Mutational Analysis of an Antibody Fv Designed Against a DUF3303 Family Protein

The target was a DUF3303 family protein from unclassified Methanomassiliicoccales, with the sequence: MTYCMVTHSWKSEQYKLVARKVIEALQNLPKGTAIISSHVDARLNSAWCVYETGNPDELVSYLVKSVPEMTSQAIPVIQFFPPCADLYKMIHVMSQ

The starting Fv, numbered sequentially within each chain, was: VH: QVQLVQSGAEVKKPGASVKVSCKASGYTFADYLMNWVRQAPGQGLEWMGLIYAAQGYTNYAQKLQGRVTMTTDTSTSTAYMELRSLRSDDTAVYYCARFVSGEGLDYWGQGTLVTVSS VL: DIQMTQSPSSLSASVGDRVTITCKASQNIHKYFGWYQQKPGKAPKRLIYSASDLASGVPSRFSGSGSGTEFTLTISNLQPEDFATYYCQQDYLDPWTFGQGTKLEIK

Folding the sequences together gives this model.
Amino acid sequence: MTYCMVTHSWKSEQYKLVARKVIEALQNLPKGTAIISSHVDARLNSAWCVYETGNPDELVSYLVKSVPEMTSQAIPVIQFFPPCADLYKMIHVMSQ
Amino acid sequence: QVQLVQSGAEVKKPGASVKVSCKASGYTFADYLMNWVRQAPGQGLEWMGLIYAAQGYTNYAQKLQGRVTMTTDTSTSTAYMELRSLRSDDTAVYYCARFVSGEGLDYWGQGTLVTVSS
Amino acid sequence: DIQMTQSPSSLSASVGDRVTITCKASQNIHKYFGWYQQKPGKAPKRLIYSASDLASGVPSRFSGSGSGTEFTLTISNLQPEDFATYYCQQDYLDPWTFGQGTKLEIK
């Protein structure tokens, strides 16, 4: 299980269609995947979503086919603030 | 009147490559996912992968990773599937099919027979 | 991989009959599921999408039901043109997979 940041963008005029499809897609996330946080820009054309998943490639494939109007790209991330246990472990290793 | 028209039948030797084309008409090509599905003689259907023209996104079936490449030319509304290092068990009819989110594979090409024999 | 298991593998029926084909998924696929018809020498044709929605141009004697792991295609009042091979398919998770097919033959 890892955290990944999935970044999204779409054409501004399609935001209602994207929102409708995203709501349905989030209801049917692959087993073992959970949404942690989602932030949408104020102009309604981009989003940054953090998921916990054991299979980031599967998640991206699922999102692309569920909401083709939306461009999606995943990057592995570590929660920096509030600090998570993994971040403390990494800081400890790096300070030795 | 969505139409998907594929290139003609091909005969190849083991170790060669094949590139099948699928020309789309009647819709905005870049907005939909194009899938490739194959069917060996007397067998069922096998999904090979997909390409999304608008983003250049591809996703290949794991068993074909390293041997398959899917591309598009949006100026001609054409999808391509290239399969390399051909084996006799790659003999099949290859289909392109358009995917619509929430509606499945709604239109299929006529199929392209690829025969791999020595 | 999500396995799709159809039953029966083949069946014989007469014009006018009602037949049922089932498909079981190895895990929950919600309604990301469709039925396809294929006649010899032809490409598959979509019949049902989203488990139960009838595709445009498909006769109302075809119906689909189910969600989750078990799905059913029902063909009422069989016509001569309905004798074909039927495939179920999931498009929930990669790789997308088809059932092995059910050949419907005239008795």

All structures and binding outcomes were predicted by modelling, and none was measured.

The first round introduced VL D91K in CDR-L3, where the aspartate's backbone had hydrogen-bonded to target K65. The variant was far inferior to the starting design by the score. It could not be placed reliably on the target, possibly because the new positive charge repelled K65.

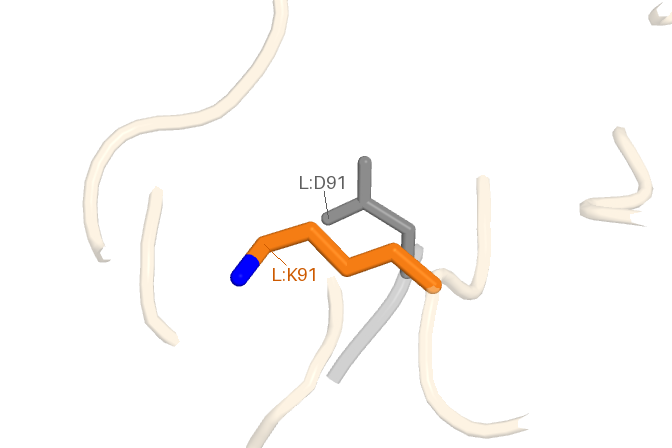
VL D91K, with no target residue near enough to draw; close-ups show old side chains in gray, new ones in orange and target residues in blue. Here and below, any dashes link polar atoms that lie close in one sampled model; some don't hold up in repeat predictions, and the text doesn't count them.

Round 2 combined VL Y92A/L93F in the same loop. Y92 had hydrogen-bonded to the backbone of target N28 and L29 and rested against Y62, while L93 lay against target P30 and E58. The calculation strongly disfavored the pair. No dependable binding mode emerged, and the effects of removing one ring and adding another could not be separated.

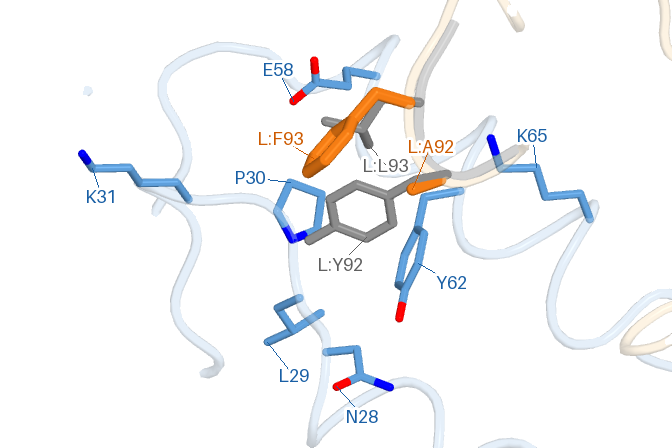
VL Y92A/L93F overlaid on the parent's pose, near target N28 to K31, E58 and Y62.

In round 3, VL Y32E replaced a CDR-L1 tyrosine that had packed against target N28 and hydrogen-bonded to both N28 and Y62. This variant ranked better and became the parent. The glutamate gave up those contacts for a salt bridge with target K65, suggesting that pairing with the lysine's charge was worth more than the tyrosine's interactions.

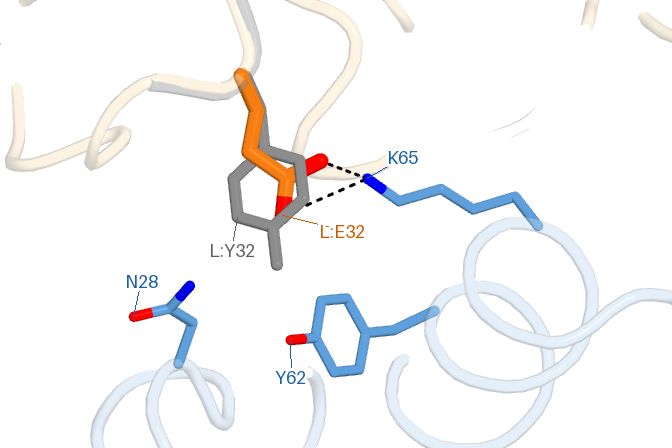
VL Y32E with target N28, Y62 and K65.

Round 4 tested VL Y92S, removing the ring that lay on target Y62 and carried a hydroxyl toward the N28–L29 backbone. By the model, the variant was much less likely to bind than the parent. Its position on the target was unresolved; serine offers a hydroxyl but probably lacked the reach and surface of tyrosine.

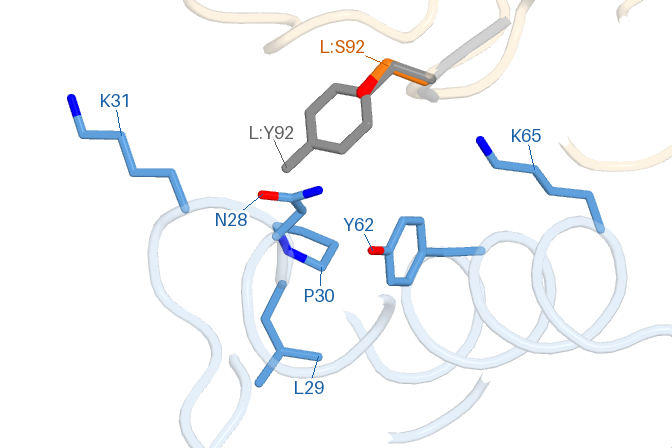
VL Y92S overlaid on the parent's pose, near target N28 to K31 and Y62.

VL Y92L, in round 5, put a branched aliphatic side chain in place of the same tyrosine, beside target N28, L29 and Y62. It ranked far worse. The model again found no convincing complex, implying that hydrophobic bulk alone could not replace a flat, polar ring.

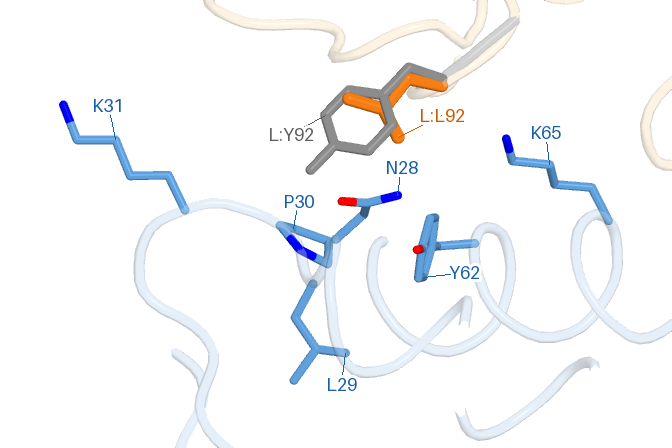
VL Y92L overlaid on the parent's pose, near target N28 to K31 and Y62.

Round 6 made VH S101Y in CDR-H3. The serine had hydrogen-bonded to the backbone of target K65 and S66 and touched P68. The mutation was heavily disfavored by the calculation. No trustworthy pose was obtained, perhaps because a position so close to the target backbone left little room for a ring.

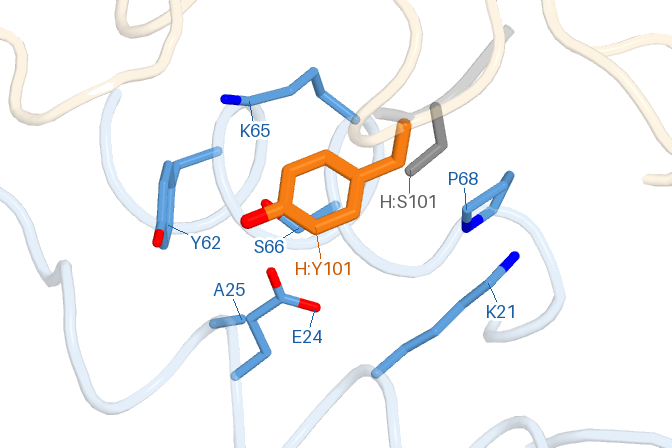
VH S101Y with target K21, K65, S66 and P68.

In round 7, VL Y92R exchanged the tyrosine contacting target N28, L29 and Y62 for a long, cationic residue. The score placed it far below the parent, and its binding mode was uncertain. Arginine can donate hydrogen bonds, but its flexibility and charge may have suited a site near target K31 and K65 poorly.

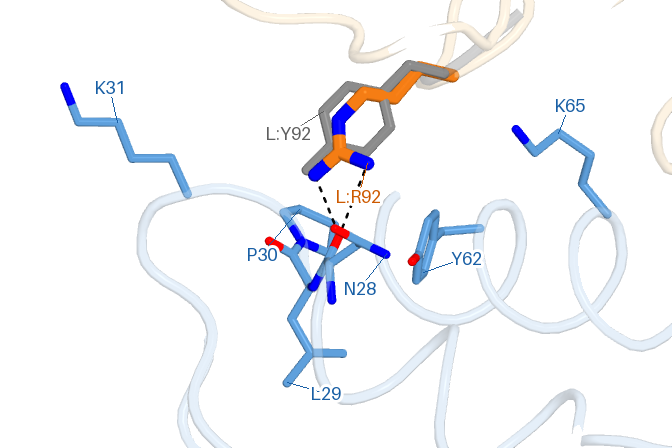
VL Y92R with target N28 to K31, Y62 and K65.

Round 8 examined VL D91Y, at the residue whose backbone bonded to target K65. The model judged binding much less likely and settled on no clear arrangement. Since tyrosine has the same backbone groups, the lost charge or added bulk was the probable cause.

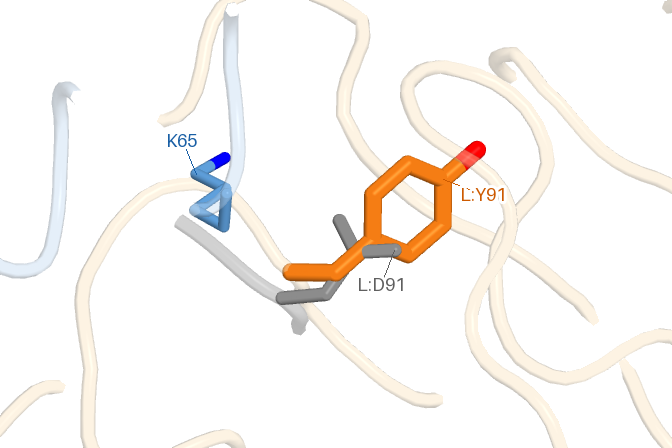
VL D91Y overlaid on the parent's pose, with target K65.

Round 9 paired VH F99Y with VL Y92H. The CDR-H3 phenylalanine had packed against target K65, and the tyrosine still engaged target N28, L29 and Y62. The variant ranked about level with the parent, which was retained. VH Y99 stayed against K65, while VL H92 kept the Y62 contact without the backbone hydrogen bonds. An aromatic ring at VL 92 thus appeared more important than those bonds, although the two mutations could have offset each other.

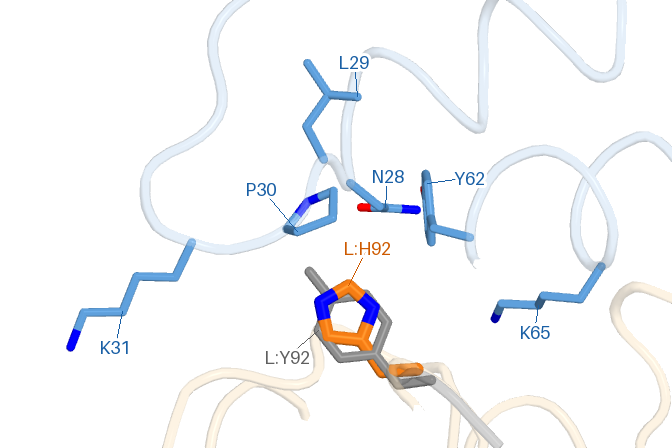
VL Y92H with target N28 to K31, Y62 and K65.

Round 10 joined VH G56N to VL Y92H. The CDR-H2 glycine had made no persistent contact, whereas the tyrosine touched target N28, L29 and Y62. The combination was superior by the score, and both mutations passed into the new parent. VL H92 again lay against Y62, and VH N56 formed no lasting contact. These contacts did not explain the gain, and neither mutation was tested alone.

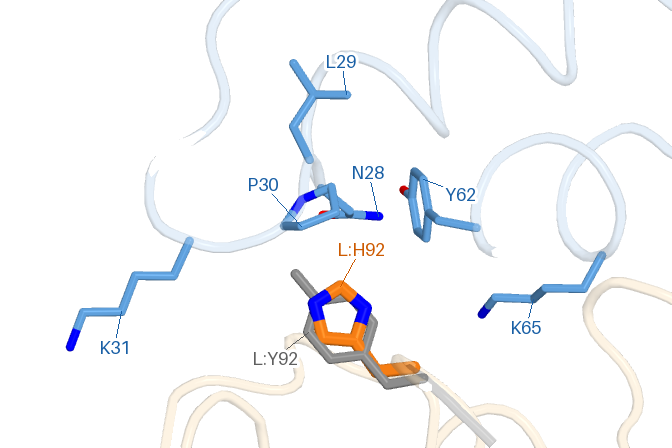
VL Y92H near target N28 to K31, Y62 and K65.

In round 11, VH F99Y/VL E32R altered two partners of target K65, the ring packed against it and the glutamate paired with its charge. The variant ranked far worse than the parent. VL R32 formed a salt bridge with target E24, hydrogen-bonded to Y62 and S66, and packed against Y62, while VH Y99 only grazed K65. Elsewhere, VH L50 met K65, VH Y57 bonded to target S61 and VL D94 formed a salt bridge with K65, but VL D91 lost its bond to K65 and VL L93 left Y62. Because VH F99Y had appeared in a neutral variant, the charge reversal was the likelier cause, though it was not isolated.

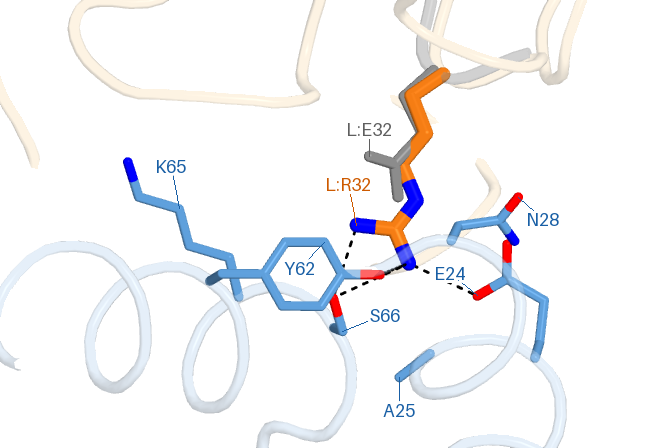
VL E32R with target E24, Y62, K65 and S66.

Round 12 substituted VL D91L, again where the backbone bonded to target K65. The calculation disfavored it by a wide margin, even though the hydrogen bond survived. The contacts therefore gave no explanation. Together with the lysine and tyrosine variants, the result suggested that aspartate itself mattered, through its charge near K65 or its influence on loop shape.

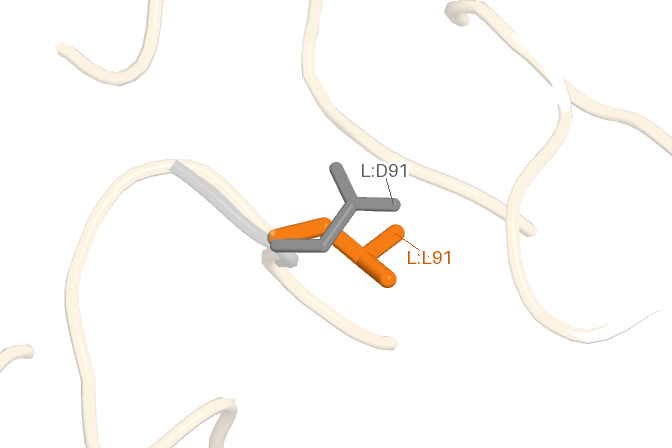
VL D91L, with no target residue near enough to draw.

In round 13, VH Q55N shortened a CDR-H2 side chain that had hydrogen-bonded to the backbone of target P68 and M70 and rested on T71. Predicted binding became much less likely. The asparagine lost those bonds and scarcely reached T71; VH Y52 also left target V64, and VH S101 left P68. The amide apparently needed glutamine's extra methylene to reach the backbone.

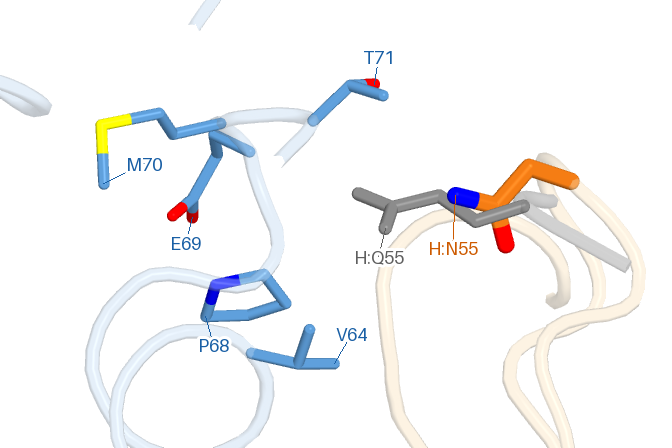
VH Q55N with target V64 and P68 to T71.

Round 14 tried VH S101F. In this parent, the serine hydrogen-bonded to target K21 and sat against S66 and P68. The variant proved markedly inferior by the score. Phenylalanine packed against target K65 and S66 but lost the K21 bond and the P68 contact. As with tyrosine, a large ring seemed ill suited to this position.

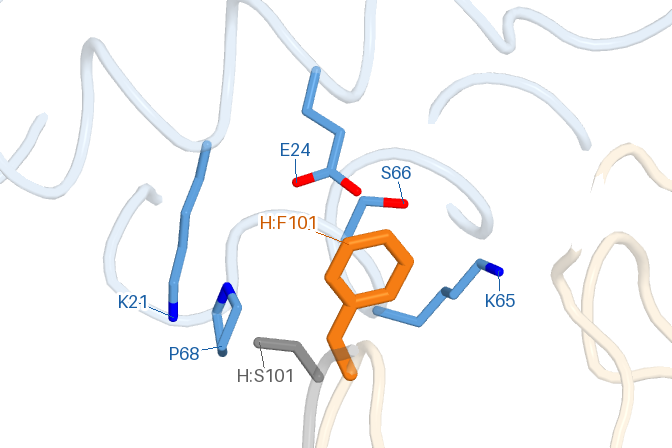
VH S101F with target K21, K65, S66 and P68.

Round 15 introduced VH L33Y in CDR-H1, where leucine had lain against target K65. It ranked well below the parent. The tyrosine kept that contact, packed against target V64 and hydrogen-bonded to its backbone, but VH Y52 lost its own contact with V64. The larger residue may have gained its interactions by displacing a neighbor.

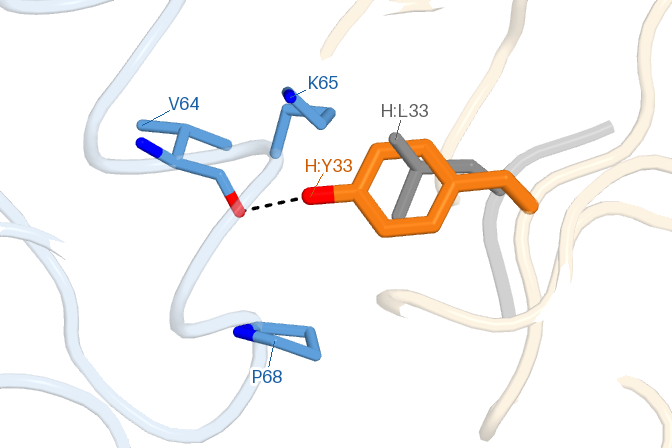
VH L33Y with target V64, K65 and P68.

The best design was the round 10 variant, carrying VH G56N and VL Y32E/Y92H. It ranked far better than the start, with a moderately confident predicted interface. Its sequence was: VH: QVQLVQSGAEVKKPGASVKVSCKASGYTFADYLMNWVRQAPGQGLEWMGLIYAAQNYTNYAQKLQGRVTMTTDTSTSTAYMELRSLRSDDTAVYYCARFVSGEGLDYWGQGTLVTVSS VL: DIQMTQSPSSLSASVGDRVTITCKASQNIHKEFGWYQQKPGKAPKRLIYSASDLASGVPSRFSGSGSGTEFTLTISNLQPEDFATYYCQQDHLDPWTFGQGTKLEIK

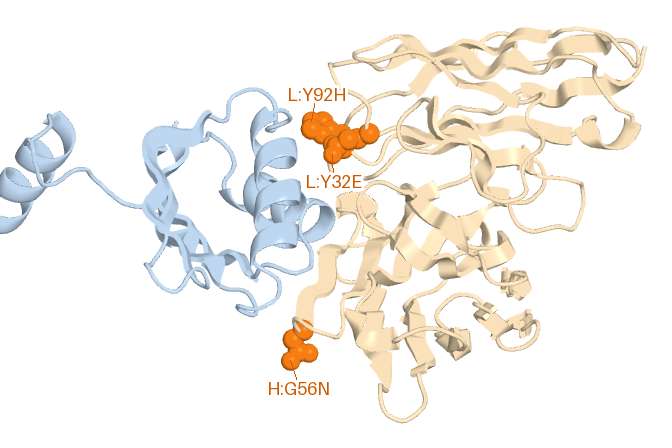
The final complex, with the target in pale blue, the Fv in pale orange and side chains differing from the start as orange spheres.

Overall, the predictions favored a binder organized around target K65, with glutamate at VL 32 pairing with its charge, aspartate retained at VL 91, and VH L33, VH F99 and VL W96 packed around it. On one side, they favored an aromatic ring at VL 92 against target Y62, with histidine in the best design. On the other, they favored glutamine at VH 55 to reach the target's P68 and M70 backbone, and a small polar residue at VH 101. VH Y52, Y57 and N59 and VL H30 and D94 supplied further contacts but were never varied. The calculations argued against positive charge near K65, non-aromatic residues at VL 92, a shorter amide at VH 55, and bulky rings at VH 33 or VH 101, even where these added new contacts.